Fitting a Minibinder to a Winged Helix-Turn-Helix Regulator

A protein surface that mixes oily and charged side chains poses a double problem: a binder must cover the nonpolar groups closely while leaving the polar ones either a partner or access to water. The largely helical site considered here, on a winged helix-turn-helix transcriptional regulator from Candidatus Bathyarchaeota archaeon, presented such a mixture to a 92-residue minibinder. All structures and binding effects described below were computed predictions, not measurements.

Target sequence: MSYGGVKGMAMEELLGNRSRMRILKLLYAVGELNVSEIARRLGVNYSEAKKHLQILEDAGLLVHKTFGRIRLYRLNEASKKVKAIKNFIEAWEKSEMCSSS

Starting binder sequence: HLSEEEQRRRRARAFREAVKERMFALAFIALYGLEGVETEEDIQRLAREFARGMREIIEELARELDVDVRFNRRMNDPFVREFADAVRQVLQ

Folding the sequences together gives this model.
Amino acid sequence: MSYGGVKGMAMEELLGNRSRMRILKLLYAVGELNVSEIARRLGVNYSEAKKHLQILEDAGLLVHKTFGRIRLYRLNEASKKVKAIKNFIEAWEKSEMCSSS
Amino acid sequence: HLSEEEQRRRRARAFREAVKERMFALAFIALYGLEGVETEEDIQRLAREFARGMREIIEELARELDVDVRFNRRMNDPFVREFADAVRQVLQ
């Protein structure tokens, strides 16, 4: 460990925010959403949603593309970490941990 | 009272969704926070730690939502194996 190089708490803070985790879950489930739709589903205003999306994109978790004035966000599937997480969650969803009914 | 089965189904669905949300968060934190992972023993240690954390979360959620969940040690093996695979994918 380098002196002053421990950053684990920063990552936990980034991913510990409920709104940011809800964004990740939404995009995992739906695939791609614009900023307004994300804001509506979270129950926050546009500016607040855009702030969280920027934070997640800066961390390499999301990417966006632009169609005219609309920004469409999705999980950054080029990231090895994002791919590994998706594969892990999919494997779990197929396990016997499904609903008993 | 004739909705007792429906109440159980609703609690089971809520439990599964809560487990998924907590697992989502734990997996992101663990995989994005990887440091000093060099050996297969490191990978296995992290996978066991992840599985222990998930067991504790599942047990807590089962109590909170009044869900009867049968835990056994074999349930940990799939978490250990699948999470170890996820770590290997990140490290490649």

The starting binder met the target mainly through its first and third helices. Each design carried one or two swaps and was compared with the template, meaning the best design up to that point. The starting sequence was the first template.

The double swap F24Q+F28E greatly weakened predicted binding. In the template's first helix, Phe24 lay against target Met21, Leu24, Lys25, Tyr28 and Ile89, and Phe28 against target Leu15, Leu24, Leu61 and Ile85. The variant could not be placed reliably on the target. Burying an amide and a carboxylate on this mostly nonpolar surface was probably costly, although their separate effects were unknown.

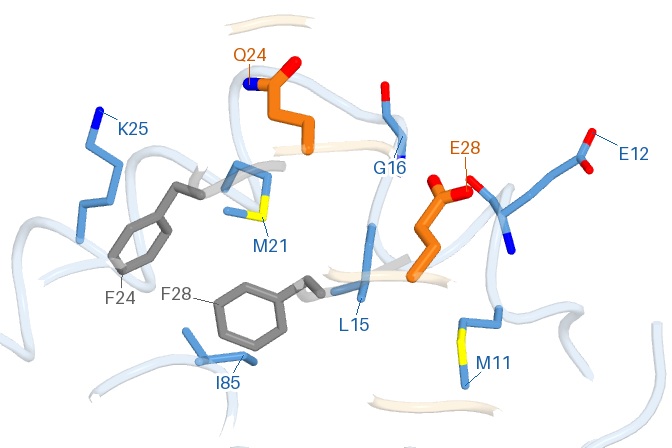
F24Q+F28E near target Met11, Leu15, Met21, Lys25 and Ile85, with old side chains in gray, new ones in orange and target residues in blue. These views use one predicted model apiece and draw its polar contacts as dashes; the description keeps to bonds found in a majority of the models.

The A86I variant's modelled grip on the target was much looser than before. Ala86, in the binder's third helix, had only grazed target Ala84 and Phe88. Isoleucine pressed against Phe88, but the binder shifted, and the lost contacts included binder Ala27 with target Phe88 and binder Glu82 with target Ala91. The branched side chain apparently needed more room than was available.

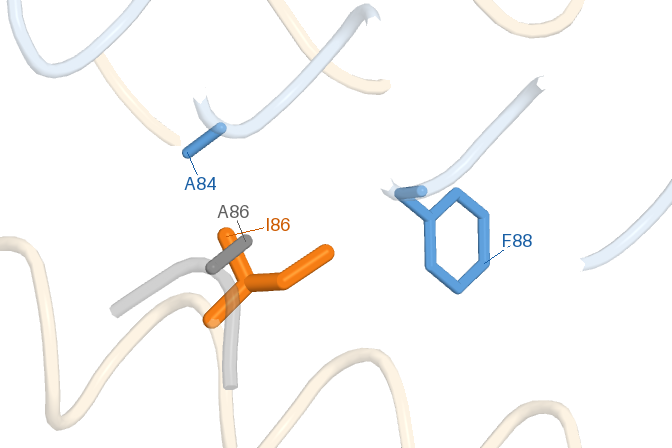
A86I beside target Ala84 and Phe88.

In the next design, L31W sharply lowered predicted binding. Leu31 of the binder's first helix had rested on target Ile85, whereas tryptophan gave no dependable bound arrangement. Both residues are hydrophobic, so the likely difficulty was fitting a broad, rigid indole into the space of a leucine.

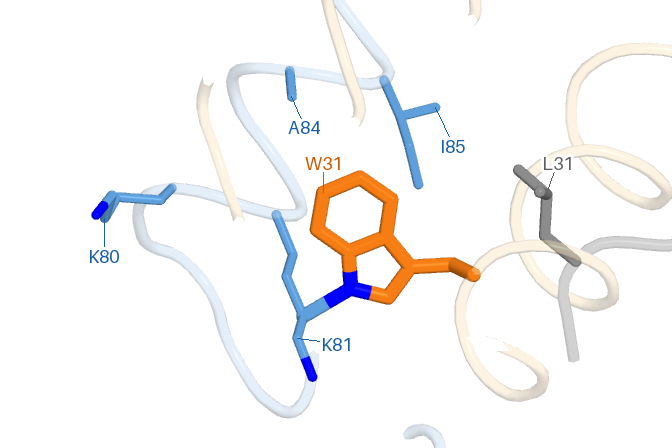
L31W with target Lys80, Lys81, Ala84 and Ile85.

Benchmarked against the template, the F24M variant ranked far higher for predicted binding. Methionine kept the same target neighbors, Met21, Leu24, Lys25, Tyr28 and Ile89. Around it the first helix adjusted: binder Lys20, Ala25 and Ala27 gained contact with target Ile89, Met21 and Ile85, respectively, while binder Ile29 left target Leu15. A flexible, nonpolar side chain may have let the helix settle better than the ring had. This design became the template.

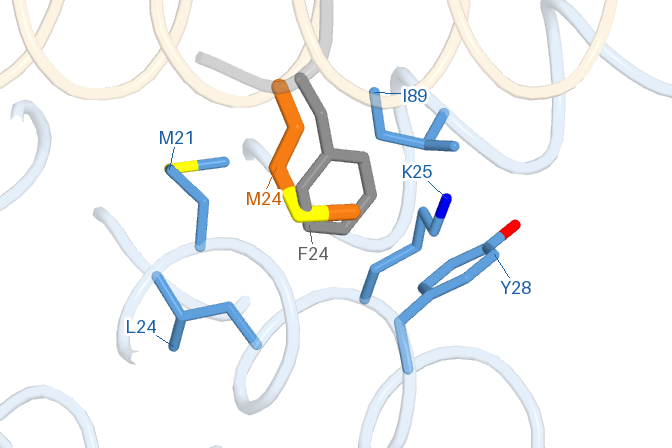
F24M among target Met21, Leu24, Lys25, Tyr28 and Ile89.

F83Y severely weakened computed binding. Phe83, in the binder's third helix, had leaned on target Phe88, and with tyrosine the complex could no longer be modelled with confidence. The only addition was a hydroxyl group, which suggested that the ring's tip had neither spare room nor a hydrogen-bonding partner.

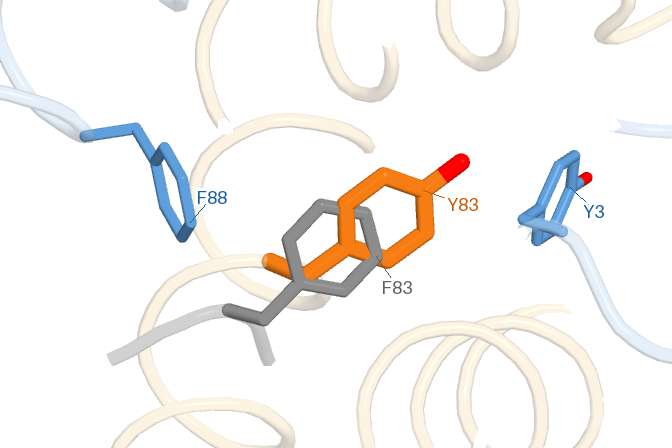
F83Y with target Tyr3 and Phe88.

The R16Y+V69N variant's predicted grip was far looser than the template's. Binder Arg16, in the first helix, had brushed target Trp92 and Ser100, and tyrosine lay against target Glu96 instead. In a binder loop, Val69 had skimmed target Ser99, while asparagine found no lasting partner. Binder Met24, Phe28 and Gln89 also lost their packing with target Met11, Met21 or Ala84. The disturbance thus seemed to spread across the interface, but it could not be traced to either swap alone.

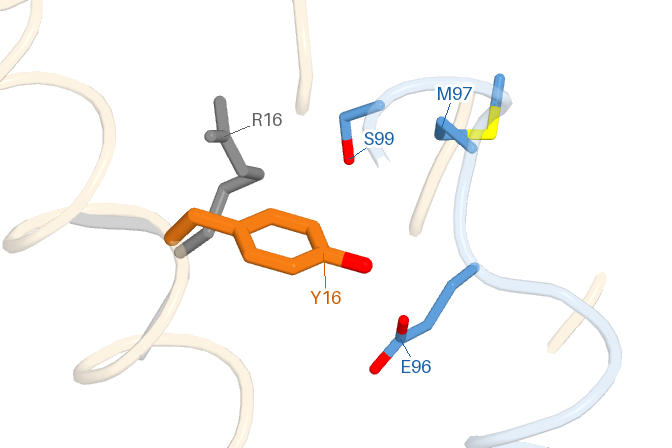
R16Y near target Glu96, Met97 and Ser99, with the old binder laid onto the new pose.

With K20L, predicted binding rose. Lys20 of the binder's first helix had touched target Ile89 and Trp92 and formed a salt bridge with target Glu93. Leucine gave up the bridge and lay against target Lys25. Exposed salt bridges often contribute little because water competes for both charges, so a helix-favoring residue able to meet a lysine's hydrocarbon stem may have been worth more. The template now carried F24M+K20L.

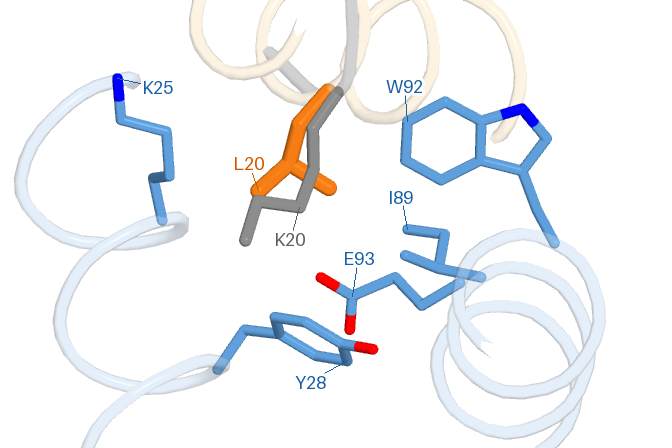
K20L among target Lys25, Tyr28, Ile89, Trp92 and Glu93.

Set against this template, the F83Q variant ranked far lower for predicted binding. The aromatic contact between binder Phe83 and target Phe88 was removed, and no trustworthy complex emerged. Together with the tyrosine result, this implied a need for a wholly nonpolar side chain at binder position 83.

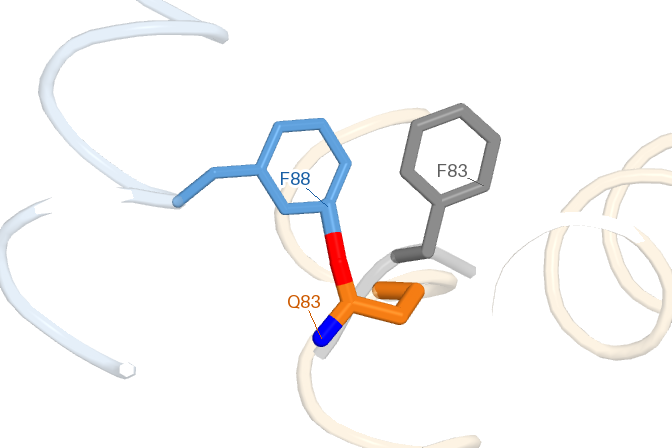
F83Q beside target Phe88.

L20G weakened modelled binding. Glycine had no side chain to replace the contact of binder Leu20 with target Lys25, and the salt bridge from binder Glu17 to that lysine also disappeared. Lost packing and glycine's tendency to loosen helices were both plausible causes.

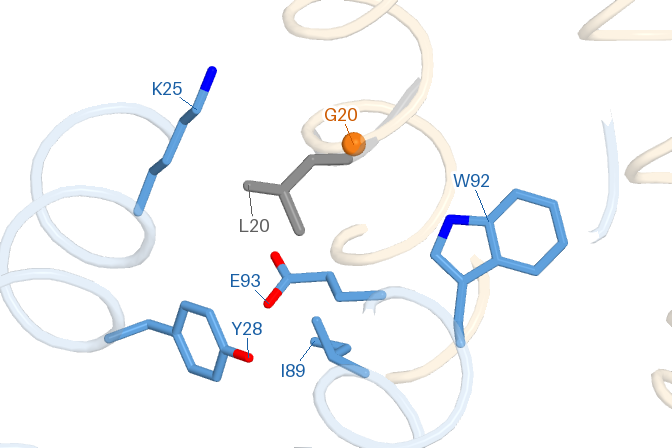
L20G with target Lys25, Tyr28, Ile89, Trp92 and Glu93.

The A25M variant's expected grip was scarcely tighter or looser than before. Ala25, in the binder's first helix, touched target Met21, and methionine reached target Leu15 as well. The position evidently had room for a longer side chain, but the added contact brought no clear benefit, and the swap was not kept.

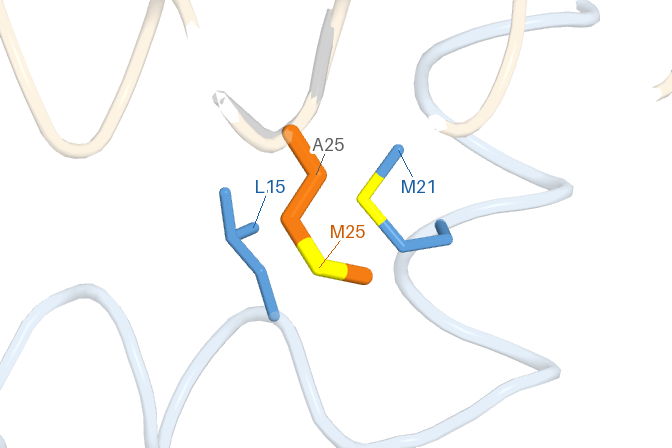
A25M beside target Leu15 and Met21.

The paired swaps A27S+F28D lowered predicted binding drastically. In the first helix, binder Ala27 had met target Ile85, and binder Phe28 had covered target Met11, Leu15, Leu24, Leu61 and Ile85. The variant had no convincing placement. Both designs with an acid at position 28 therefore fared badly, as expected for a charge facing a hydrophobic patch, though each included a second swap that could have contributed.

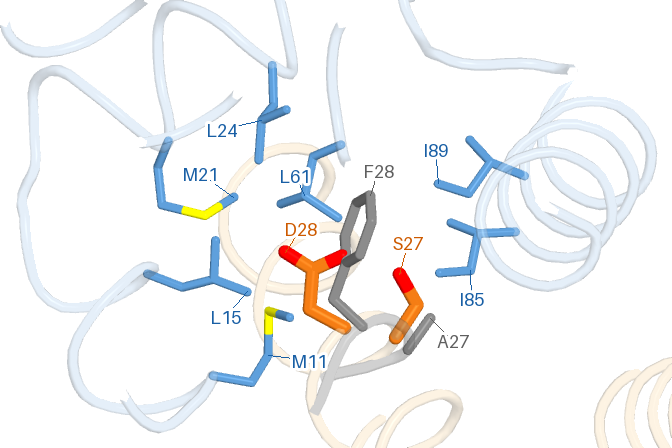
A27S+F28D laid onto the earlier design's pose, near target Met11, Leu15, Leu24, Leu61 and Ile85.

Compared with the template, the E82V variant ranked lower for computed binding. At this third-helix position, glutamate and valine both lay against target Phe88 and Ala91, so the contacts did not explain the decline. Valine's poorer helix-forming tendency was one possibility.

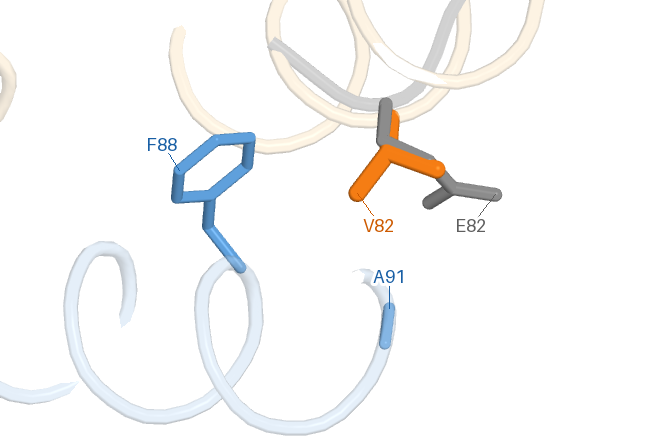
E82V beside target Phe88 and Ala91.

I29V had essentially no effect on predicted binding. Ile29, in the template's first helix, touched target Met11 and Glu12, and valine preserved both contacts with one carbon fewer. That carbon appeared dispensable, but the template kept its isoleucine.

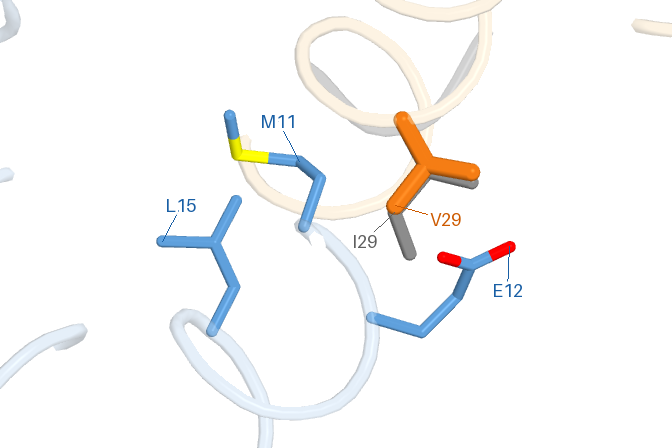
I29V with target Met11, Glu12 and Leu15.

The A25K+P78F variant's modelled grip was tighter than before. The new binder Lys25 reached target Leu15 in addition to Met21, as methionine had at that position. In the third helix, binder Pro78 had made no persistent contact, whereas phenylalanine spread over target Ala91, Trp92, Ser95 and Met97. Broader nonpolar coverage was a reasonable explanation, but neither swap was tested alone, so the gain belonged to the pair. Both joined the template.

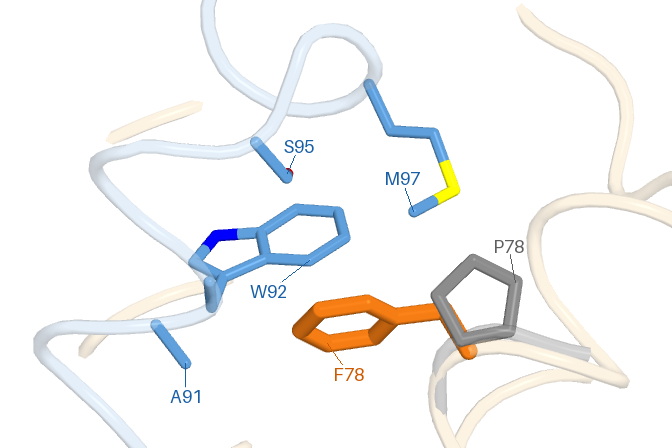
P78F among target Ala91, Trp92, Ser95 and Met97.

On this template, Y32F kept predicted binding about steady. Tyr32 of the binder's first helix lay against target Met11, Leu61 and Lys81. Phenylalanine retained these and added target Val82 and Ile85, suggesting that the ring sufficed without its hydroxyl. The swap was not carried forward.

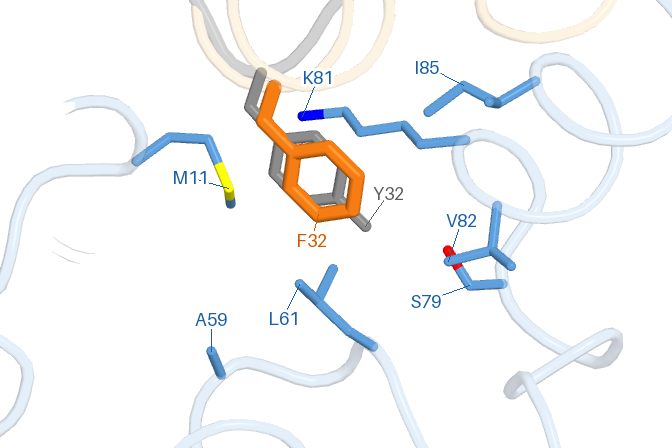
Y32F among target Met11, Leu61, Lys81, Val82 and Ile85.

Benchmarked against the template, the R16N+E21R variant ranked about equally for predicted binding. Both swaps were in the first helix. Asparagine, like the arginine it replaced, touched target Cys98, which binder Phe15 now also reached. Binder Glu21 had formed a salt bridge with target Lys25, whereas Arg21 sat near the like charge of target Arg18. Water may have screened these charges, or gains and losses may have cancelled. The template was unchanged.

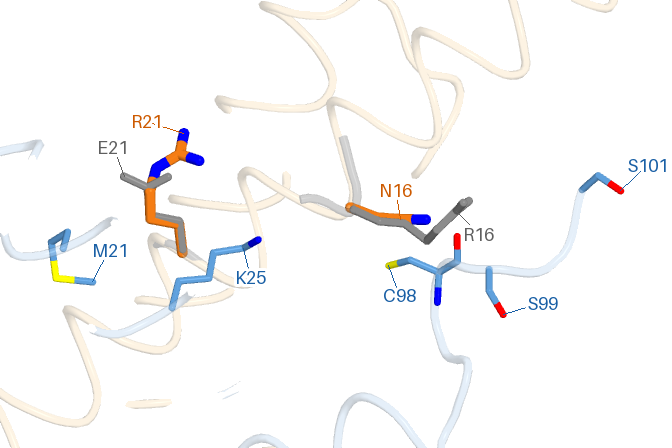
R16N+E21R with target Met21, Lys25, Cys98, Ser99 and Ser101.

L65H had no appreciable effect on computed binding. At this position in the binder's second helix, neither leucine nor histidine stayed in touch with the target. A salt bridge appeared elsewhere, between binder Glu21 and target Arg18, without evident advantage, and the swap was left out.

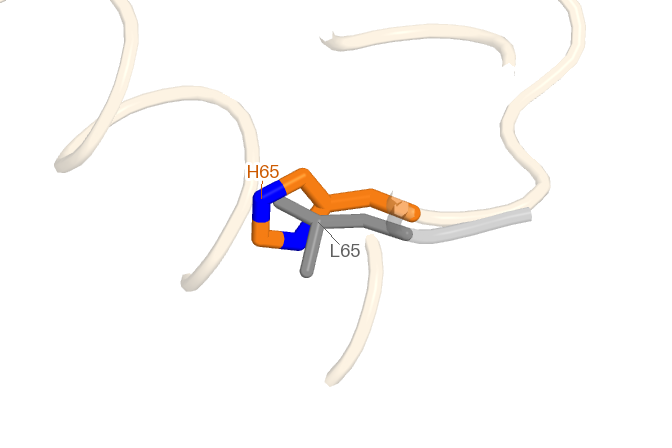
L65H, with no target residue close enough to be drawn.

The best design in the series thus carried K20L+F24M+A25K+P78F. It ranked far above the starting binder for predicted binding, and its interface was modelled with confidence.

Final binder sequence: HLSEEEQRRRRARAFREAVLERMMKLAFIALYGLEGVETEEDIQRLAREFARGMREIIEELARELDVDVRFNRRMNDFFVREFADAVRQVLQ

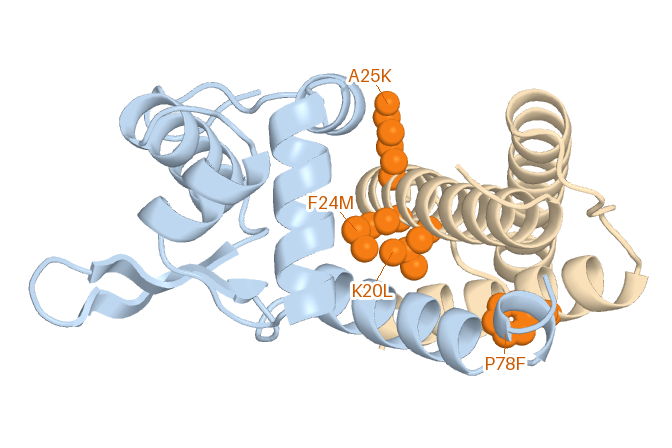
The final complex, with the target in pale blue, the binder in pale orange and the side chains that differ from the start as orange spheres.

Overall, the predictions favored nonpolar side chains of well-matched size along two binder helices. In the first, they preferred flexible methionine to phenylalanine at position 24, facing target Met21, Leu24, Tyr28 and Ile89, and leucine to lysine or glycine at position 20. Binder Phe28 and Leu31 covered the patch around target Leu15, Leu61 and Ile85, with either tyrosine or phenylalanine at position 32. In the third helix, the predictions favored Phe83 against target Phe88, a small residue at 86 and glutamate over valine at 82. Binder Phe78, reaching target Trp92 and Met97, was favored in company with binder Lys25. Binder Met23, Phe50 and Phe79 also surrounded target Phe88, although they were never varied.

The changes to avoid, according to these predictions, were polar or charged groups in the nonpolar center, particularly at binder position 83 and probably at 28, and extra bulk at 31 or 86. Binder positions 21, 25, 29 and 65 tolerated the swaps tried. An added contact or salt bridge did not by itself improve predicted binding, which seemed to depend more on a close, uncrowded hydrophobic fit.